# Mutations in an antibody Fv against a PadR family regulator

The target was a PadR family transcriptional regulator from an Acidobacteriota bacterium: MTHGKTSFTPGTPLPDHWFHILLALADDNRHGLGIIQEVTAQTDGHIQIWPGMLYLALKRMTDDGLVAETEPPMGFVAGGGRPRFYRITPLGRRACKTEADRHARLVNAARAKRILTRNL

The starting Fv, with heavy chain (HC) and light chain (LC) each numbered sequentially: VH: QVQLVQSGAEVKKPGASVKVSCKAFGYSFRWYFMHWVRQAPGQGLEWVGWINPATGSAKYAQKFQGRVTMTRDTSISTAYMELSRLRSDDTAVYYCARADYNPDSEWLDVWGQGTMVTVSS VL: DIQMTQSPSSVSASVGDRVTIACRASQDIDNALNWYQQRPGKAPQLLIYAASKLQSGVPSRFSGSGSGTDFTLTINSLQPEDFATYYCQQEWNVLWTFGGGTKLEIK

Predicted starting complex, target first:
Amino acid sequence: MTHGKTSFTPGTPLPDHWFHILLALADDNRHGLGIIQEVTAQTDGHIQIWPGMLYLALKRMTDDGLVAETEPPMGFVAGGGRPRFYRITPLGRRACKTEADRHARLVNAARAKRILTRNL
Amino acid sequence: QVQLVQSGAEVKKPGASVKVSCKAFGYSFRWYFMHWVRQAPGQGLEWVGWINPATGSAKYAQKFQGRVTMTRDTSISTAYMELSRLRSDDTAVYYCARADYNPDSEWLDVWGQGTMVTVSS
Amino acid sequence: DIQMTQSPSSVSASVGDRVTIACRASQDIDNALNWYQQRPGKAPQLLIYAASKLQSGVPSRFSGSGSGTDFTLTINSLQPEDFATYYCQQEWNVLWTFGGGTKLEIK
């Protein structure tokens, strides 16, 4: 089965850190440090991605067409060289939405089974 | 002002290879995927694949796996498609096309003029 | 692979007619569907993206509708320059596919 091993299609489960990276790119293009900072912020520090893990994931997600390098924002000239900026692709956005929907269904199931209360 | 200019027509024998070029003008070549689409005489459009110019990563339609290679040279804003082990049914016009996008969608907004590749004995 | 089926394969119509072209995907592709026009001897040109969004410069007599698996291109008040071949194309997954095309001919 080609898309389960070598190609991504919407509906394929994502590694947890890929979902966080895609979510971090959903509202803005970011460079590597910016992605790490956003993942940390959006998970209240519970998920911290090391640089090596990030760039391996970005390479794989780029090869699968979920993210792409993009032009840095106008006026971005931060010291330390020219960092690569990443954007989420439409395919990546659909993958992120599918994974978010999966999480939402689990929350609804937890409410129906009274694991969660409606006053969280 | 955005424009894609392709290399000229090619005549090849069965078993040979062909390499078609596509030079981009008027936009930042690295930031938009380049697609290749072919059309046999009197037939419909057939998607061949795409290349990401920033990384050189490419994806191909299943029927072309193992026979097609897409490359690029960012210093001259040029994409290439090479098709090997040519057969007579590879006779077609080969188009390059730029993929434009917004956050939710992707489409081919600018097309090259096409390159006729004729495979005959 | 996601197969795209267009119908009809050809249609004859007169200037001023309303023409509807159908495109069916082999699976749900939400609105990830584009329409292209190809005049004889020319490269294709984008008409519609995201199933229903008109590309800049495309006349308002063109419209697209549908989502999921069933899509329609409609041309209201057909003009002489509209006699061409029309293709749908899905961008839902990493491997794109075109429909077989619909040739619109003058009656």
């Amino acid at each position: 089965m080609t898309h389960g091993k070598t190609s991504f299609t919407p509906g394929t489960p994502l590694p947890d850190h890929w979902f966080h990276i895609l979510l971090a790119l959903a509202d803005d293009n970011r460079h590597g440090l910016g992605i790490i900072q956003e993942v940390t912020a959006q998970t209240d520090g519970h998920i911290q991605i090391w640089p090596g893990m990030l760039y391996l994931a970005l390479k794989r997600m780029t090869d699968d067409g979920l993210v792409a390098e993009t032009e840095p924002p106008m006026g971005f000239v931060a010291g330390g060289g020219r960092p690569r900026f990443y954007r989420i692709t439409p395919l990546g956005r659909r993958a992120c939405k599918t994974e978010a929907d999966r999480h939402a269904r689990l929350v609804n199931a937890a409410r129906a089974k009274r694991i969660l209360t409606r006053n969280l | 002002q955005v424009q894609l200019v392709q290399s000229g027509a090619e005549v090849k024998k069965p078993g040979a290879s062909v390499k078609v070029s596509c030079k981009a003008f008027g936009y930042s070549f690295r930031w938009y995927f380049m697609h290749w689409v072919r059309q046999a005489p009197g037939q419909g459009l057939e998607w061949v694949g795409w290349i990401n110019p920033a990384t050189g990563s490419a994806k191909y339609a299943q029927k072309f796996q193992g026979r097609v290679t897409m490359t690029r040279d960012t210093s001259i804003s040029t994409a290439y498609m090479e098709l090997s082990r040519l057969r007579s049914d590879d006779t077609a016009v080969y188009y390059c096309a730029r993929a434009d996008y917004n956050p939710d969608s992707e489409w081919l907004d600018v097309w090259g003029q096409g390159t006729m590749v004729t495979v005959s004995s | 692979d996601i197969q795209m089926t267009q119908s009809p394969s050809s249609v004859s119509a007169s200037v001023g007619d309303r023409v509807t072209i159908a495109c069916r995907a082999s699976q749900d592709i939400d609105n990830a569907l584009n329409w292209y026009q190809q005049r004889p001897g020319k490269a294709p040109q984008l008409l519609i993206y995201a199933a229903s969004k008109l590309q800049s410069g495309v006349p308002s007599r063109f419209s697209g509708s549908g989502s999921g698996t069933d899509f329609t291109l409609t041309i209201n008040s057909l003009q002489p320059e509209d006699f061409a071949t029309y293709y749908c194309q899905q961008e839902w997954n990493v491997l794109w596919t075109f429909g077989g095309g619909t040739k619109l001919e003058i009656k």

All structures and changes in binding were computed predictions, and none was checked by measurement.

1. The first candidate, HC S105N in CDR-H3, was flagged as a gain in predicted affinity. The serine had only grazed target P90, while the longer asparagine brushed target R94 as well. Next door, HC D104 gained a backbone hydrogen bond to that arginine, and HC S57 replaced HC K59 in bonding to the backbone of target D63. The benefit may have come from settling the loop, since the asparagine itself touched so little. This candidate became the reference, the design to beat.

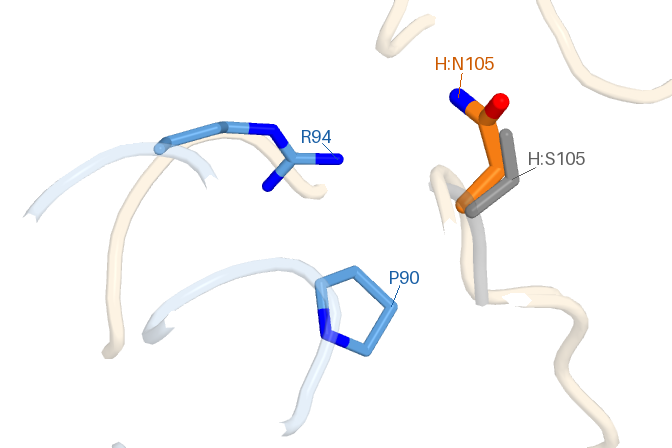
HC S105N is shown with target P90 and R94, with the old side chain gray, the new one orange and the target's residues blue. In every panel, a dashed line is a polar contact in that particular model; only those that persist from model to model count as bonds in the text.

2. For HC Y101F/D104G, both in CDR-H3, the predicted change in binding was a large decrease. The tyrosine had rested against target R87, and the aspartate had made a salt bridge with target R93 and a backbone hydrogen bond to target R94. The mutant could not be placed reliably on the target. A missing hydroxyl, a missing charge or a more flexible loop could each have mattered, and the reference was kept.

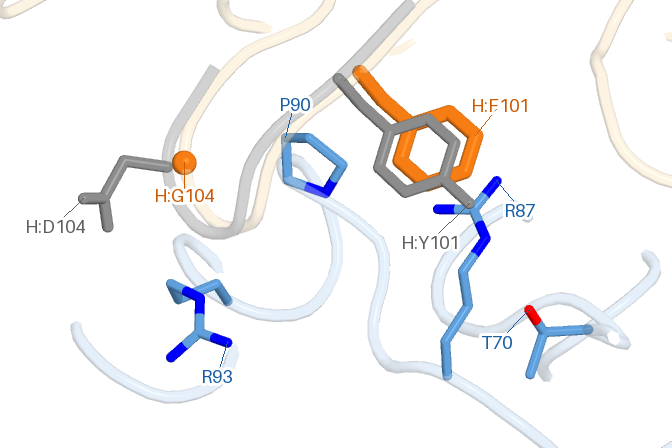
HC Y101F/D104G is shown with target T70, R87, P90 and R93.

3. In the modelled complex, HC Y101D bound far less favorably than the reference. An acid near target R87 might have seemed attractive, but no dependable binding arrangement emerged. Aspartate is much shorter than tyrosine, so it plausibly gave up the ring's packing without reaching far enough to pair with the arginine. The mutation was dropped.

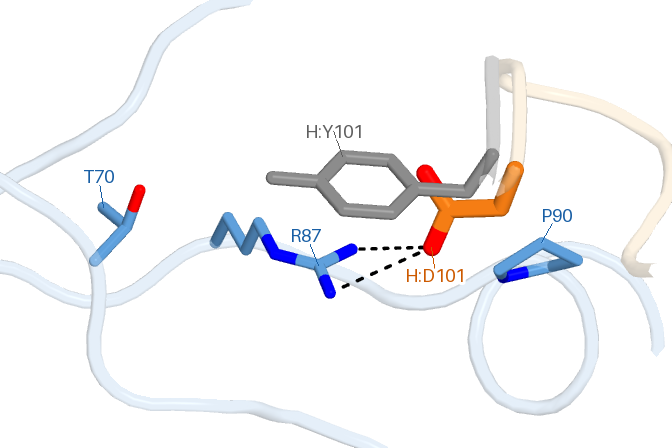
HC Y101D appears beside target T70, R87 and P90.

4. With HC D104T, engagement of the target was expected to be preserved. Threonine lost the salt bridge with target R93 but kept the backbone hydrogen bond to target R94. That suggested the charge was dispensable, and that its removal alone was unlikely to explain the second candidate. With no clear gain, the reference kept its aspartate.

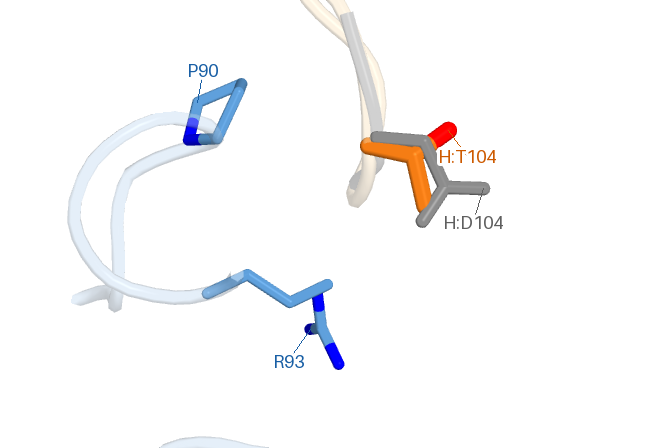
HC D104T is drawn with target P90 and R93.

5. HC F33I, in CDR-H1, came back with predicted affinity down. Phenylalanine had packed against target A68, whereas isoleucine found no lasting contact, and HC S57 lost its hydrogen bond to the backbone of target D63. Alanine protrudes very little, so the binder probably had to supply the reach, which a shorter, branched hydrophobe could not do. The phenylalanine stayed.

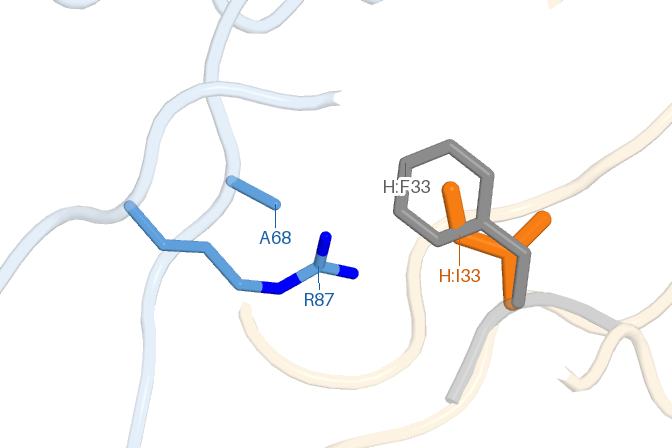
HC F33I is shown near target A68 and R87.

6. The computed effect of HC S28G/P103K was an increase in binding. HC position 28, in CDR-H1, had no stable target contact with either residue. In CDR-H3, lysine retained the proline's backbone hydrogen bond to target R93 and added packing against it, despite bringing like charges together. Its long aliphatic stem may have outweighed the repulsion, although neither mutation was tested alone. Both were carried into the new reference.

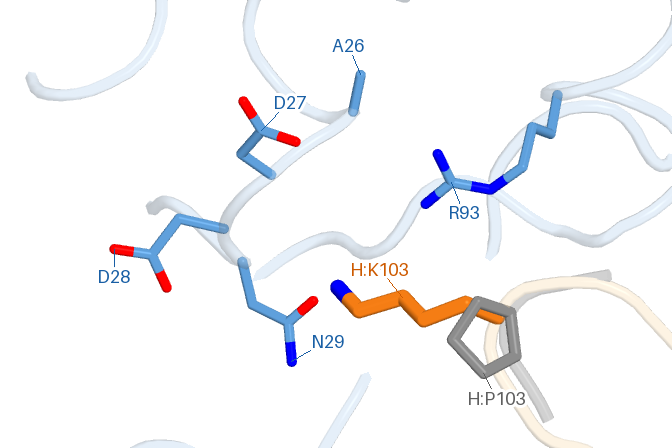
HC P103K appears with target R93 and the stretch from A26 to N29.

7. Modelled with the target, HC G28S/K103D bound less favorably than the reference. The restored serine still had no steady partner. Aspartate kept the backbone hydrogen bond to target R93, but lost the packing and formed no salt bridge, while neighboring HC D104 lost its own bridge to that arginine. Side-chain length seemed to count for more than complementary charge, though the paired mutations left that uncertain. Neither was retained.

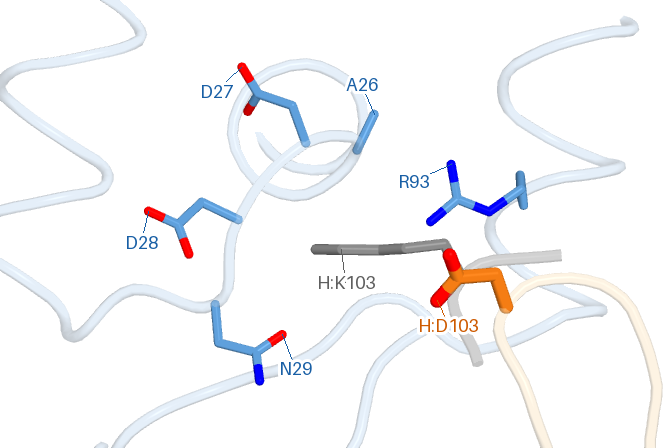
HC K103D is drawn with target R93 and residues A26 to N29.

8. Giving the binder HC A54H, in CDR-H2, was predicted to impair engagement severely. Alanine had sat against target E69. Histidine did so too and added a hydrogen bond, but the salt bridge between HC R30 and the same glutamate disappeared. The bulky, mostly neutral ring may have displaced a charged partner without adequately replacing it. The reference stood.

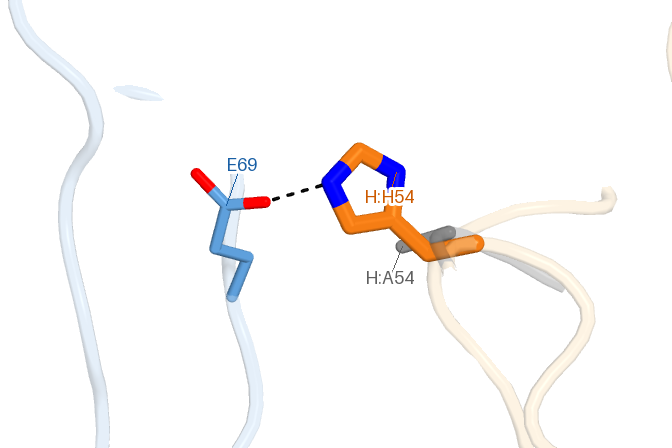
HC A54H is shown beside target E69.

9. HC N105L was flagged for a steep fall in predicted affinity. Asparagine had made only glancing contact with target P90 and R94, yet with leucine there was no trustworthy model of the complex. Those light contacts did not explain so large a loss. Since serine and asparagine had both been accommodated, this part of CDR-H3 perhaps needed a polar side chain, and asparagine remained.

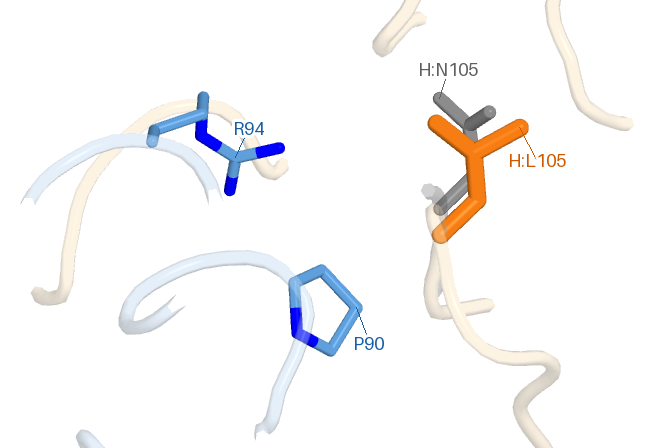
HC N105L appears with target P90 and R94.

10. For HC W50Y, in CDR-H2, the calculation returned essentially no change in binding. Tryptophan had lain against target G65, in a loop, and tyrosine only just reached it. Glycine leaves its backbone exposed to a flat ring, but the fuller coverage of tryptophan apparently added little. The reference was unchanged.

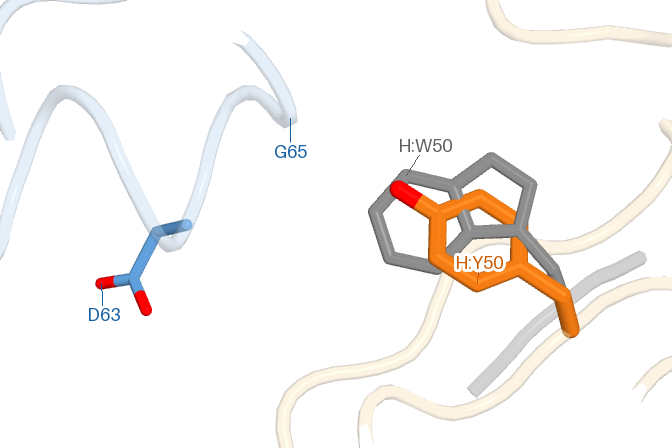
HC W50Y is drawn with target D63 and G65.

11. In the computed complex, HC T55A, also in CDR-H2, bound more favorably than the reference. Threonine had skimmed target T62 and E69, and alanine skimmed only T62. Farther away, HC Y101 gained a hydrogen bond to target R87, while HC D104 lost its salt bridge with target R93. Trimming the side chain may have let the binder seat differently, making the benefit indirect. This candidate became the reference.

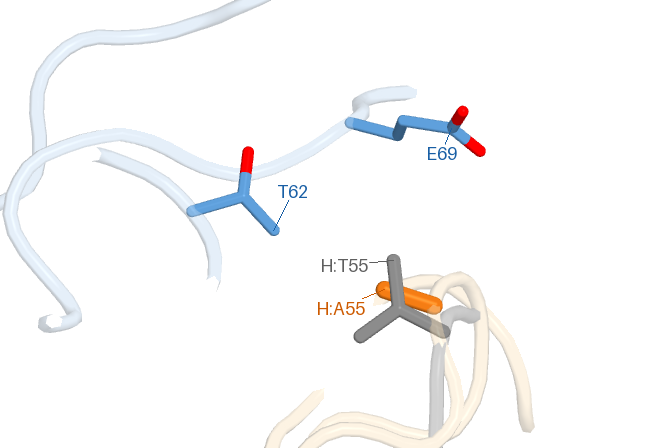
HC T55A is shown with target T62 and E69.

12. With HC A54K/Y101E, the binder was expected to engage about as well as before. Lysine kept the packing on target E69 and took over the salt bridge from HC R30. Glutamate still packed on target R87, exchanging the tyrosine's hydrogen bond for a salt bridge, and picked up the packing on target P90 that HC E106 lost. HC S57 also gained a hydrogen bond to target D63. Unlike the earlier histidine and aspartate, these residues perhaps had the charge and reach to replace what they removed, though one mutation could have masked the other. Neither was kept.

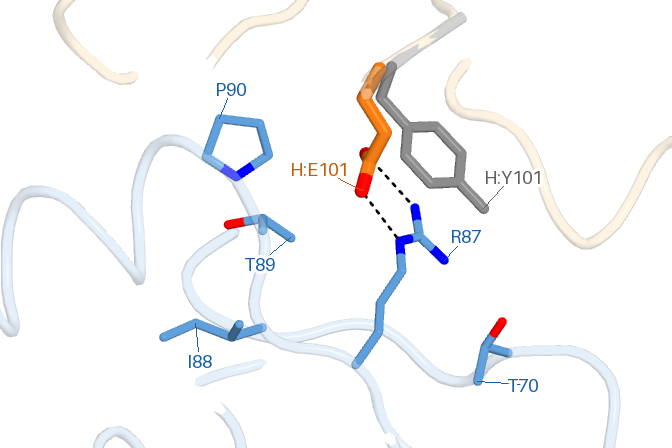
HC Y101E appears with target T70 and residues R87 to P90.

13. LC N93G, in CDR-L3, registered as flat in predicted affinity. Asparagine had lightly touched target L91, glycine brushed both that leucine and target R94, and adjacent LC V94 gained packing against target F8. The amide seemed to contribute little, and the added contact brought no evident advantage, so the mutation was left behind.

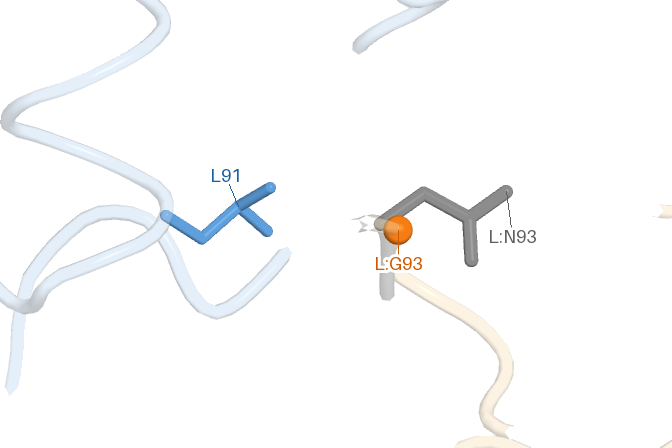
LC N93G is drawn beside target L91.

14. The predicted binding change for HC A58T, in CDR-H2, was negligible. Neither residue held a contact with the target. Neighboring HC S57 switched from packing against target D63 to hydrogen bonding with it, which looked like an even trade. The reference again stayed as it was.

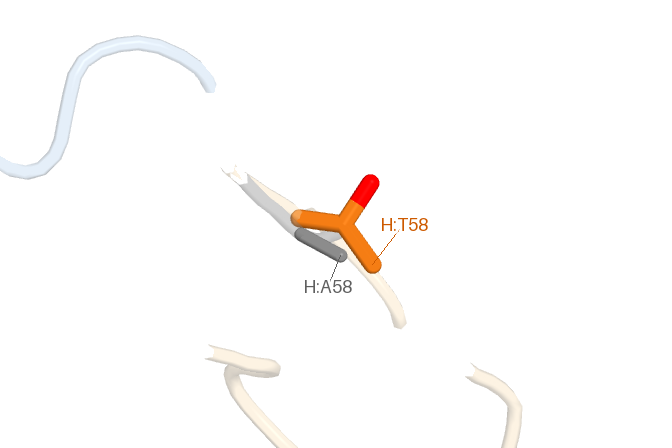
HC A58T is shown with no target residue close enough to draw.

15. When modelled in the complex, LC W92Q, in CDR-L3, bound about as favorably as the reference. Glutamine gave up the tryptophan's packing against target R94 but maintained the backbone hydrogen bond to it. As at HC position 104, the backbone interaction appeared to matter more than the side chain. The mutation was not adopted.

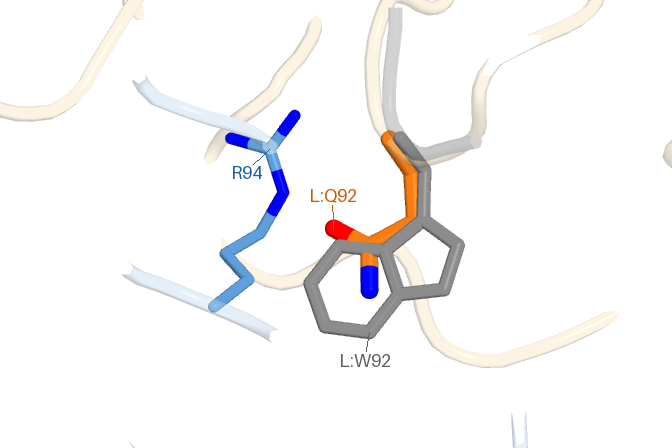
LC W92Q appears next to target R94.

16. Introducing LC N31D, in CDR-L1, was expected to leave engagement intact. Neither the amide nor the similarly sized acid made a persistent target contact, so the new negative charge was presumably too remote to matter. The reference retained asparagine.

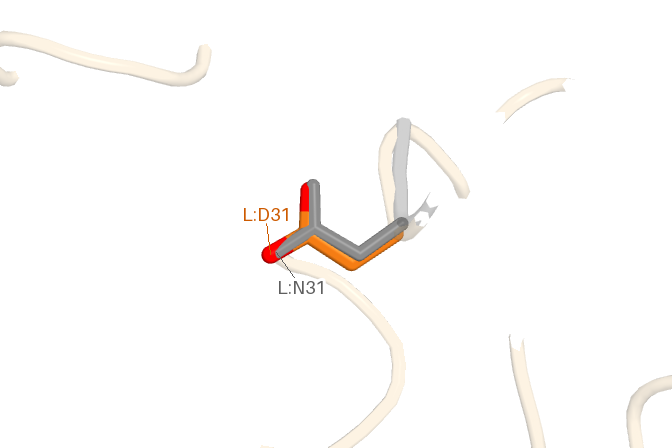
LC N31D is drawn without target residues, as none lay near enough.

17. HC F33E was marked down in predicted affinity. The ring's packing against target A68 vanished, and glutamate established nothing in its place. HC S57 gained a hydrogen bond to target D63, which evidently did not compensate. A branched hydrophobe and an acid had now both fallen short here, pointing to the size and shape of the aromatic ring, and phenylalanine was kept.

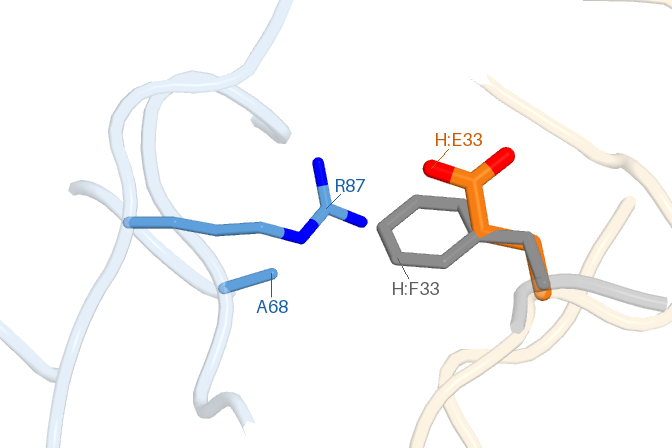
HC F33E is shown with target A68 and R87.

The best design overall was candidate 11, which carried HC S28G/T55A/P103K/S105N and an unchanged LC. It was predicted to bind far better than the starting Fv, and its interface was modelled with confidence.

Its sequence was: VH: QVQLVQSGAEVKKPGASVKVSCKAFGYGFRWYFMHWVRQAPGQGLEWVGWINPAAGSAKYAQKFQGRVTMTRDTSISTAYMELSRLRSDDTAVYYCARADYNKDNEWLDVWGQGTMVTVSS VL: DIQMTQSPSSVSASVGDRVTIACRASQDIDNALNWYQQRPGKAPQLLIYAASKLQSGVPSRFSGSGSGTDFTLTINSLQPEDFATYYCQQEWNVLWTFGGGTKLEIK

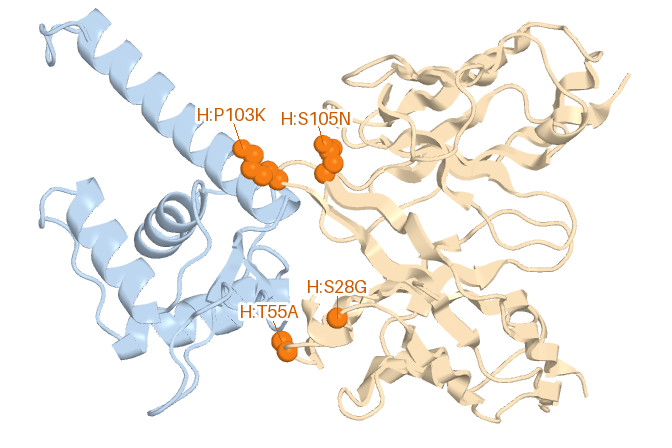
The whole final complex is shown with the target pale blue, the binder pale orange and the side chains that differ from the start as orange spheres.

So what did this target want from a binder? Along its helix from P90 to R94, the predictions favored backbone hydrogen bonds supported by packing. HC K103 bonded to and lay against target R93, while HC D104, LC E91 and LC W92 made backbone hydrogen bonds to target R94, with LC E91 adding a salt bridge. HC E106 covered target P90, and LC V94 covered target L91. Across the rest of the site, HC F33 met target A68, HC Y101 met target R87, HC W50 met target G65, and HC W31 spanned target E69 to E71. HC R30 and K59 paired with target E69 and D64, respectively. Several of these binder residues were never mutated, so their importance rested on the model alone.

Among the positions tested, the predictions favored an aromatic ring at HC 33, a small residue at HC 55 and a polar asparagine at HC 105. They favored lysine at HC 103, at least in company with glycine at HC 28. Alanine suited HC 54 and tyrosine suited HC 101, with lysine and glutamate tolerated there as a pair. There was some latitude at HC 50, 58 and 104 and at LC 31, 92 and 93.

The predictions argued against removing the ring at HC 33, and against HC A54H, Y101D, N105L and the combinations Y101F/D104G and G28S/K103D. An opposite charge or a new hydrogen bond was not enough to improve predicted binding when it cost existing packing or displaced another partner.